Side-chain swaps in a nanobody designed against TnpB

The target is the IS66 family insertion sequence element accessory protein TnpB from Cytophagales, or possibly one domain of it.

Target sequence: MFGLSQRQQFFLFSQAVDMRKGFDGLSGIVQQQMGRDVCSGDVYIFLGKRLDRMKLLVWESSGFVLYYKRLEAGTFKLPKVQDHSISLTYSELSLLLEGLEVEVKYRRKRYSKTFEKV

Starting nanobody, numbered sequentially along the chain: EVQLVESGGGLVQAGGSLRLSCAASGSTSIALFMRWYRQAPGKQRELVASILSNGNAIYVDSVKGRFTISRDNAENTLYLQMNSLKPEDTAVYYCWDLRGSGSLREYWGQGTQVTVSS

Co-folded model of the target and the binder:
């Protein structure tokens, strides 16, 4: 089934990438620049050049899944590290996303008080 | 110019305890993550424990129940309480953090030697 879990390892690529890259382009970065197994079940995280978009690439049982998130306000910070990526646990990734003060409207917008011509 | 300085290492008999400290200087910002790593002779550097800015702690299985990571945000200090030490805990222990108000950057300490004799 689809989803991210606490048993997975997360790798945030240390360079911004072109968000037009899809499965093949991002898989190439994992293999050639990060030197990692793209089919391992680990999650590979990429930030866009404007730092307002994130893609997460993962192999899940029979295929690749690509999660895509866009910030409605603010930007991600791209950490400067010596390696090609920084390894994160699920809890660390969650804190990183919350520490960027990302506004998440999906939990409220489908039930919210208004459809008054929005 | 953040500097991390470890202390508290030394020689201890198996079953003993040590408390490591890591003081950060040159910054007033709170680190987003703080971690202890260790490197035994001839081995790769490995994660030991991580602690988030909210105090939540994460441990690798080999130290769980024996080691306790903690941080004092007011003193900008990271601690590792190591109990029930084993000869396989012998390593250089490194402090690491990720911090910055403008740019997020990783910082490494120089390491402190821990030697556990049987």
């Amino acid at each position: 089934m689809f989803g991210l879990s606490q048993r997975q390892q997360f790798f945030l690529f240390s360079q911004a990438v072109d968000m037009r890259k899809g499965f093949d382009g991002l898989s190439g970065i994992v293999q050639q620049q990060m030197g990692r197994d793209v089919c391992s079940g680990d999650v590979y995280i990429f930030l866009g050049k404007r730092l307002d978009r994130m893609k997460l690439l993962v192999w899940e049982s029979s295929g690749f899944v690509l999660y895509y998130k866009r910030l409605e306000a603010g930007t991600f910070k791209l950490p400067k590290v010596q390696d090609h990526s920084i390894s994160l646990t699920y809890s660390e990734l969650s804190l990183l996303l919350e520490g960027l003060e990302v506004e998440v409207k999906y939990r409220r917008k489908r039930y919210s008080k208004t459809f008054e011509k929005v | 110019e953040v500097q991390l300085v470890e202390s508290g290492g030394g020689l201890v008999q198996a079953g003993g305890s040590l408390r490591l400290s890591c003081a950060a200087s040159g910054s007033t910002s709170i680190a987003l993550f703080m971690r202890w790593y260790r490197q035994a002779p001839g081995k790769q550097r490995e994660l030991v424990a991580s602690i988030l800015s909210n105090g939540n702690a994460i441990y690798v299985d080999s130290v769980k129940g024996r080691f306790t990571i903690s941080r004092d945000n007011a003193e900008n200090t990271l601690y590792l309480q190591m109990n029930s030490l084993k000869p396989e805990d012998t390593a250089v222990y490194y402090c690491w953090d990720l911090r910055g108000s403008g740019s997020l950057r990783e910082y490494w300490g120089q390491g402190t030697q821990v030697t556990v004799s049987s």

Every structure and outcome described here comes from a model's prediction, and none from an experiment.

Step 1. Once F33Y, R35S and S101R are adopted, the binder is predicted to bind the target far more loosely. In the parent (the best design so far, here the starting nanobody), Phe33 of CDR1 rests against the target's Leu88, Glu92 and Leu95. The binder's Arg35 forms a salt bridge with Glu92 and a hydrogen bond to the target's Ser87 backbone, while Ser101 in CDR3 only grazes the target's Lys77. Serine cannot replace that salt bridge, and tyrosine brings a hydroxyl to a largely nonpolar patch. Either could be costly, but the variant has no reliable pose and the three swaps cannot be separated.

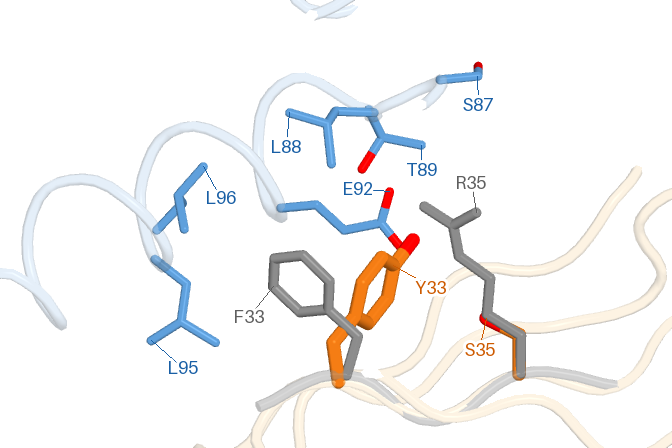
F33Y and R35S laid onto the parent's pose near target Ser87, Leu88, Glu92 and Leu95, with old side chains in gray, new ones in orange and target residues in blue. The close-ups each come from a single predicted structure, whose polar contacts are dashed; the text follows the consensus of the predictions, so the two can differ.

Step 2. With S50F, I58M and L104R, the binder is expected to bind much less tightly. In the parent's CDR2, Ser50 hydrogen-bonds to the target's Glu92 and Ile58 lies against the target's Thr89. Leu104 in CDR3 touches the target's Lys77 and Pro79 and shares a backbone hydrogen bond with Lys80. Phenylalanine removes the hydroxyl that serves Glu92, and arginine would put a positive charge near two lysines. Both are plausible liabilities, although the model cannot place this variant with confidence.

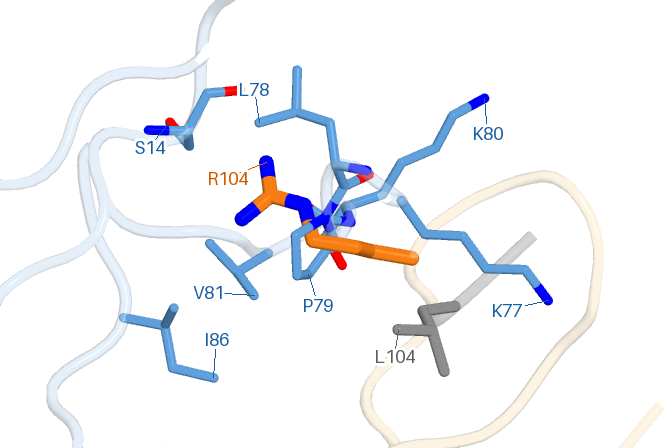
L104R laid onto the parent's pose beside target Lys77, Pro79 and Lys80.

Step 3. Against the target, I58L makes for a far worse binder in the prediction. The swap keeps the size and hydrophobicity of the side chain facing the target's Thr89 and only moves its branch point, yet no dependable pose emerges. That one contact does not explain so large a loss.

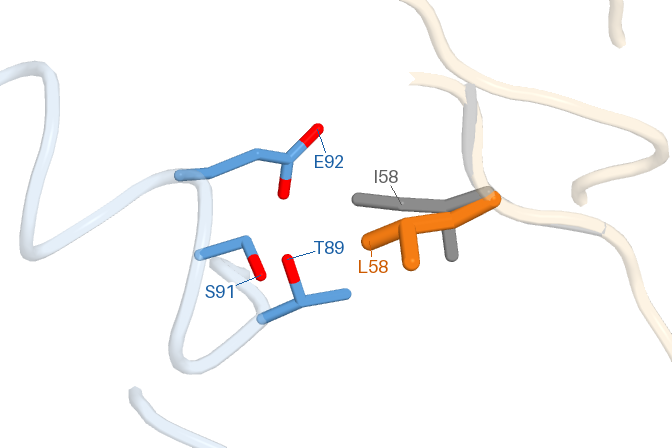
I58L laid onto the parent's pose near target Thr89, Ser91 and Glu92.

Step 4. In silico, the affinity of the variant carrying F33L and I58V declines relative to the parent. Both swaps shrink a hydrophobic side chain, the first facing the target's Leu88, Glu92 and Leu95 and the second facing its Thr89. The variant's placement is uncertain, so it is unclear which contacts survive or which swap matters more.

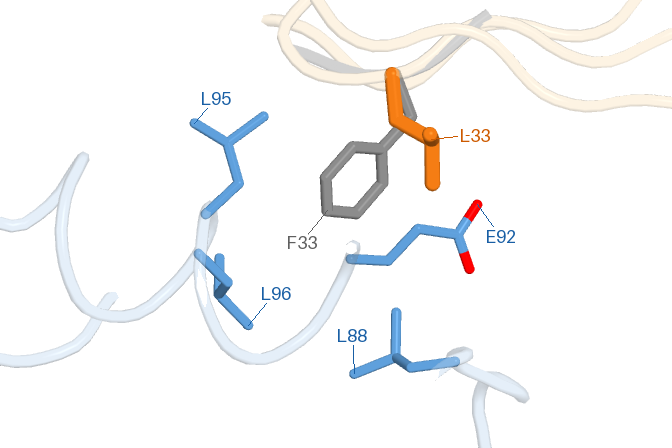
F33L laid onto the parent's pose among target Leu88, Glu92, Leu95 and Leu96.

Step 5. If L32I goes ahead, the parent is predicted to remain by far the better binder. Its Leu32, in CDR1, leans on Leu96 in a target helix. Isoleucine branches closer to the backbone and may fit this spot less well or disturb the loop, but without a trustworthy pose that remains an inference.

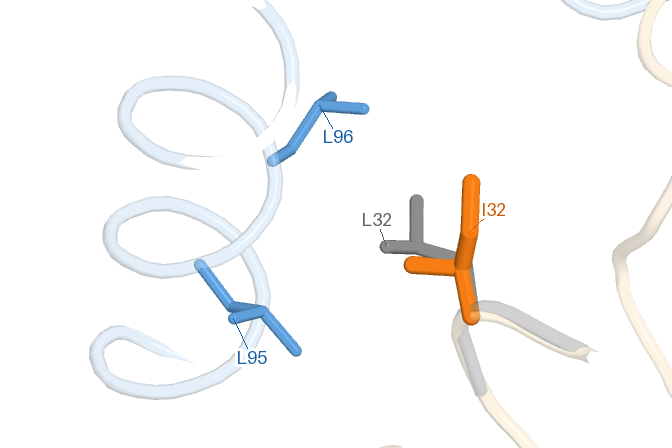
L32I laid onto the parent's pose next to target Leu95 and Leu96.

Step 6. Once L32F and L104E are adopted, the modelled binder holds the target much more loosely. Phenylalanine adds bulk where the binder's Leu32 meets the target's Leu96. Glutamate might seem suited to the target's nearby Lys77 and Lys80, but it gives up the nonpolar surface that Leu104 presents to Pro79. No convincing pose is found and neither swap is isolated, so the starting nanobody is still the parent.

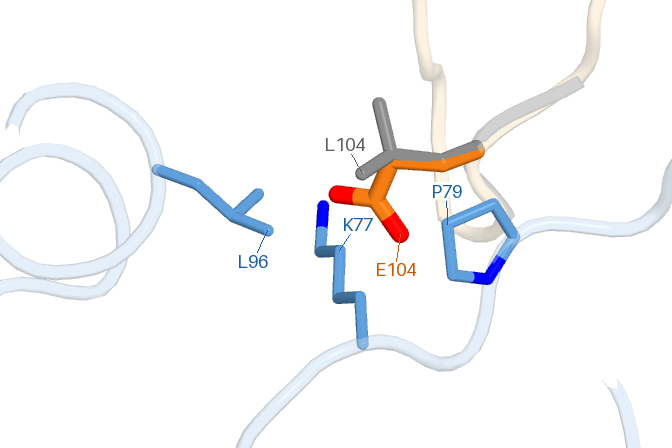
L104E laid onto the parent's pose near target Lys77, Pro79 and Leu96.

Step 7. With R105W, the binder is expected to bind more tightly. Arg105 in CDR3 hardly reaches the target's Lys80, whereas tryptophan settles against it. An indole ring can cover the aliphatic stem of a lysine, and the swap also removes a positive charge from beside it, which together probably explain the gain. Elsewhere, the binder's Ile58 and Leu98 now touch the target's Glu92 and Pro79, respectively, and the binder's Gly102 backbone hydrogen-bonds to Lys77. This variant becomes the parent.

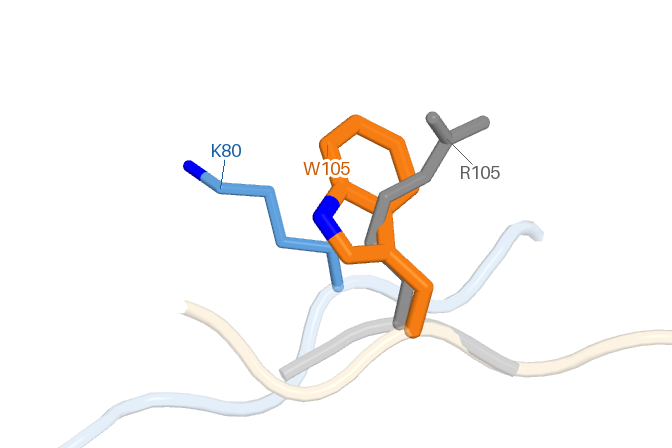
R105W beside target Lys80.

Step 8. Against the target, L52T, G100S and L104Y together make for a better predicted binder. Leu104 already touches the target's Pro79 and pairs its backbone with that of Lys80. Tyr104 keeps both contacts, extends to the target's Lys77 and Leu96, and adds a backbone hydrogen bond with Leu78, so the larger ring appears to bridge the target's loop and helix. Ser100 hydrogen-bonds to Lys77, where glycine had no lasting contact. In CDR2, Thr52 retains only Leu95 of the target residues that Leu52 touched, losing Ser91 and Glu92.

Nearby, the binder's Phe33, Leu98 and Ser103 pick up the target's Leu96, Ile86 and Lys80, respectively, while its Leu32, Ile58 and Leu98 let go of Leu95, Glu92 and Pro79. A closer grip by CDR3 is a reasonable interpretation, but no single swap can take the credit. All three are carried forward.

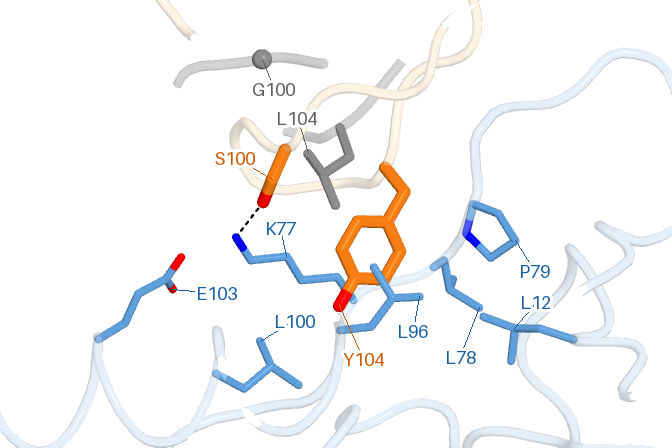
L104Y and G100S with target Leu12, Lys77, Leu78, Pro79 and Leu96.

Step 9. In silico, the W105R variant's affinity falls below the parent's. The reversion replaces the ring lying on the target's Lys80 with a positive charge close to that lysine. Lost packing and electrostatic repulsion are the likely causes, in agreement with step 7, and Trp105 stays.

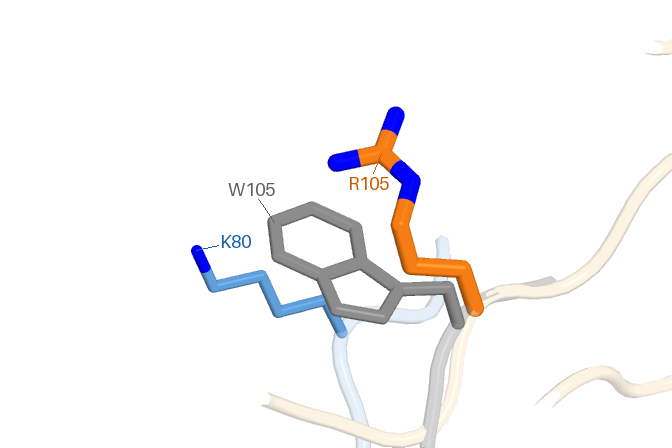
W105R next to target Lys80.

Step 10. If R35K goes ahead, the parent is expected to be much the better binder. Lysine preserves both the salt bridge with the target's Glu92 and the hydrogen bond to its Ser87 backbone. The losses lie elsewhere: the binder's Trp96 leaves the target's Ile86, and its Glu106 no longer bonds to the target's Gln82 backbone. Arginine's longer reach and flat guanidinium group may hold the two proteins in an alignment that charge alone cannot maintain.

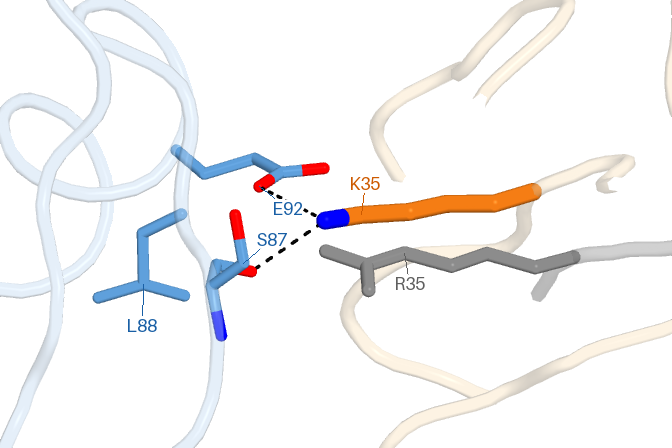
R35K with target Ser87, Leu88 and Glu92.

Step 11. Once S101E is adopted, the binder is computed to bind more loosely. Neither serine nor glutamate at this CDR3 position makes a persistent contact with the target, so the contacts leave the decline unexplained. The parent is unchanged.

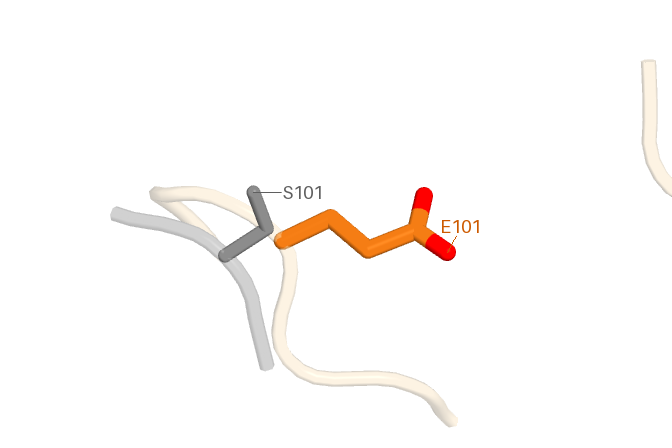
S101E, with no target residue close enough to be drawn.

Step 12. With L98M, the binder is expected to bind far less tightly. Methionine keeps leucine's contact with the target's Ile86 and also reaches Pro79. However, the binder's Ser103 comes away from the target's Lys80, and Tyr104 loses its backbone hydrogen bond with the target's Leu78. The longer, more flexible side chain may unsettle CDR3, costing more than its extra contact returns.

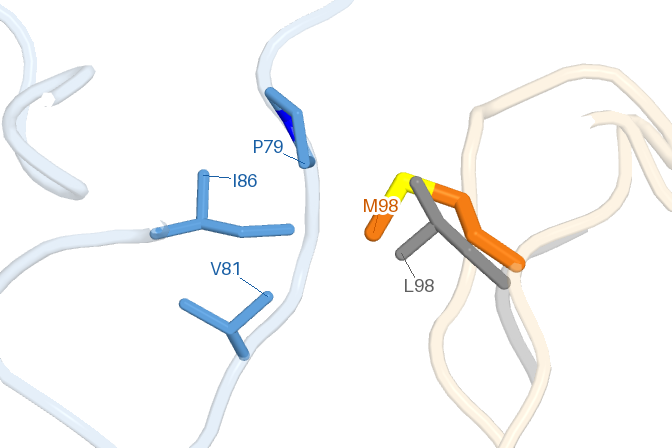
L98M near target Pro79, Val81 and Ile86.

Step 13. Against the target, F33L, L98V and S103Y make for a much worse binder in the model. The parent's Phe33 touches the target's Leu88, Glu92, Leu95 and Leu96, its Leu98 touches Ile86, and its Ser103 touches Lys80. Valine may be too short to reach Ile86, and tyrosine may crowd the loop, but the variant has no reliable pose against which to check either idea. None of the swaps is kept.

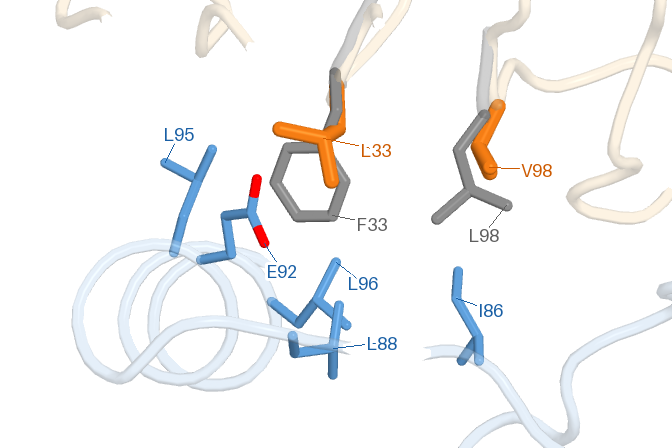
F33L and L98V laid onto the parent's pose near target Ile86, Leu88, Glu92, Leu95 and Leu96.

Step 14. In silico, the affinity of the variant with F33I and S101E improves over the parent's. Ile33 keeps phenylalanine's contacts with the target's Glu92 and Leu96 but gives up Leu88 and Leu95, and the binder's Thr52 now meets Glu92. Glu101, where serine had no stable partner, only brushes the target's Lys77. Because S101E alone lowers predicted affinity in this same parent (step 11), F33I is the likely source of the gain, though the two may cooperate. Its compact, β-branched shape may seat the binder better on the helix, which would suggest that shape matters here, since both variants containing Leu33 fare poorly, albeit alongside other swaps. F33I and S101E both enter the parent.

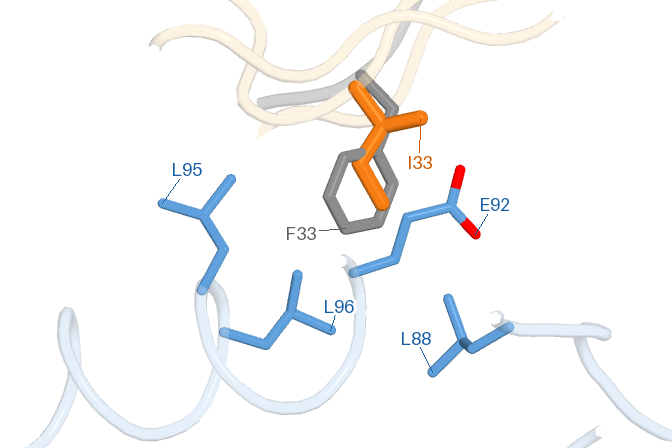
F33I among target Leu88, Glu92, Leu95 and Leu96.

Step 15. If R35Y goes ahead, the parent is predicted to be the better binder by a wide margin. Tyrosine cannot form arginine's salt bridge with the target's Glu92, and its rigid ring is unlikely to reproduce the bond to the Ser87 backbone. The model finds no secure pose. Taken with the lysine and serine variants, this suggests that position 35 needs both the charge and the geometry of arginine.

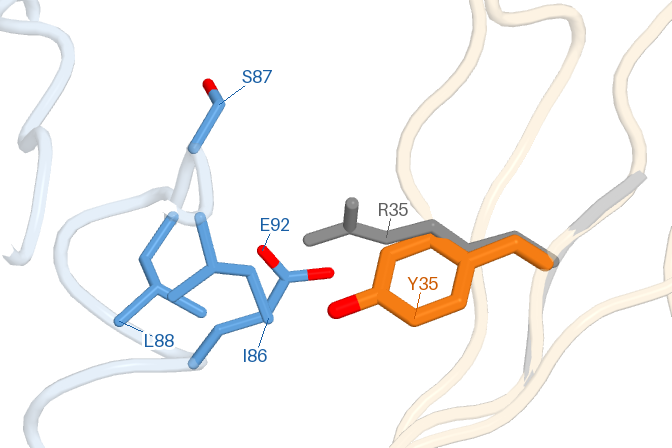
R35Y laid onto the parent's pose near target Ile86, Ser87, Leu88 and Glu92.

Step 16. Once I58Y and W105R are adopted, the binder is predicted to bind about as well as before. Tyr58 lies on the target's Thr89, as isoleucine does. Arg105 keeps some of tryptophan's packing on the target's Lys80 but again brings like charges together, and the binder's Ile33 loses the target's Leu96. Since W105R alone is unfavorable in step 9, tyrosine may be compensating, although it is never tested singly and the parent has since changed. Neither swap is carried forward.

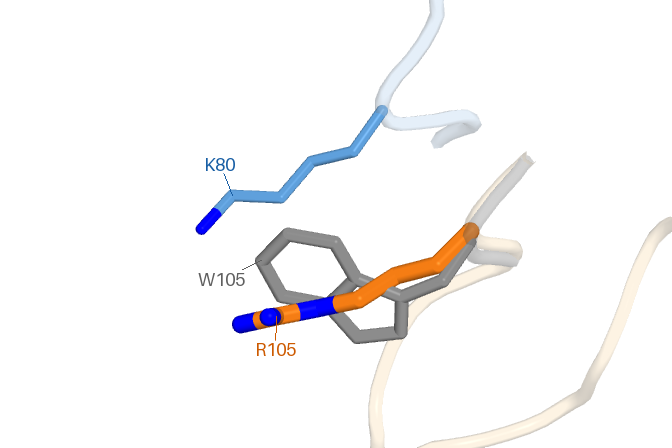
W105R alongside target Lys80.

The best design overall is the variant from step 14. It carries F33I, L52T, G100S, S101E, L104Y and R105W, has a confidently modelled interface, and is predicted to bind far better than the starting nanobody.

Final sequence: EVQLVESGGGLVQAGGSLRLSCAASGSTSIALIMRWYRQAPGKQRELVASITSNGNAIYVDSVKGRFTISRDNAENTLYLQMNSLKPEDTAVYYCWDLRSEGSYWEYWGQGTQVTVSS

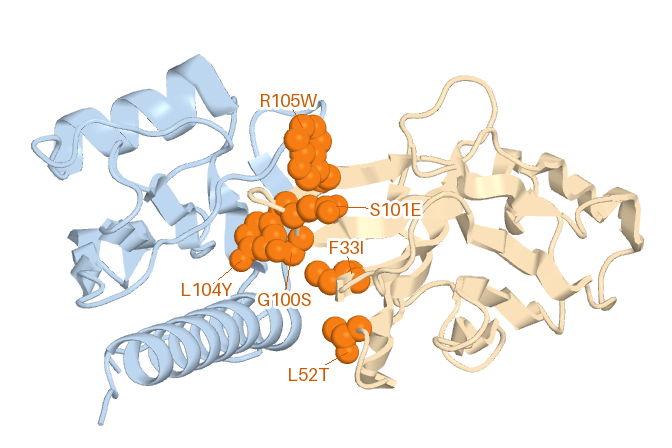
The whole final complex, with the target in pale blue, the binder in pale orange and the side chains that differ from the start as orange spheres.

The predictions favor a binder that holds two neighboring parts of this target. At the helix bearing Glu92, Leu95 and Leu96, they favor a polar anchor with closely fitted side chains around it. The binder's Arg35 ties Glu92 to the Ser87 backbone, Ser50 offers Glu92 a hydroxyl, and Leu32, Ile33 and Thr52 cover the helix face. The binder's position 58 rests on the target's Thr89, where isoleucine serves and tyrosine appears tolerated.

Along the target's loop from Lys77 to Gln82, the predictions favor aromatic packing and backbone pairing from CDR3. Tyr104 spans the target's Leu12, Lys77, Pro79 and Leu96 and bonds to the backbone of Leu78 and Lys80. The binder's Trp105 and Ser103 lie on Lys80, Ser100 bonds to Lys77, and Glu106 touches Val81 and bonds to the backbone of Lys80 and Gln82. Its Trp96 and Leu98 supply hydrophobic cover for Ile86 on the adjacent target strand.

The predictions disfavor replacing Arg35 and placing a positive charge beside the target's Lys80, and variants with a charged residue at binder position 104 also fare badly, though always alongside other swaps. Chemical similarity is no guarantee of safety: L32I, R35K, I58L and L98M each bring a large predicted loss on their own.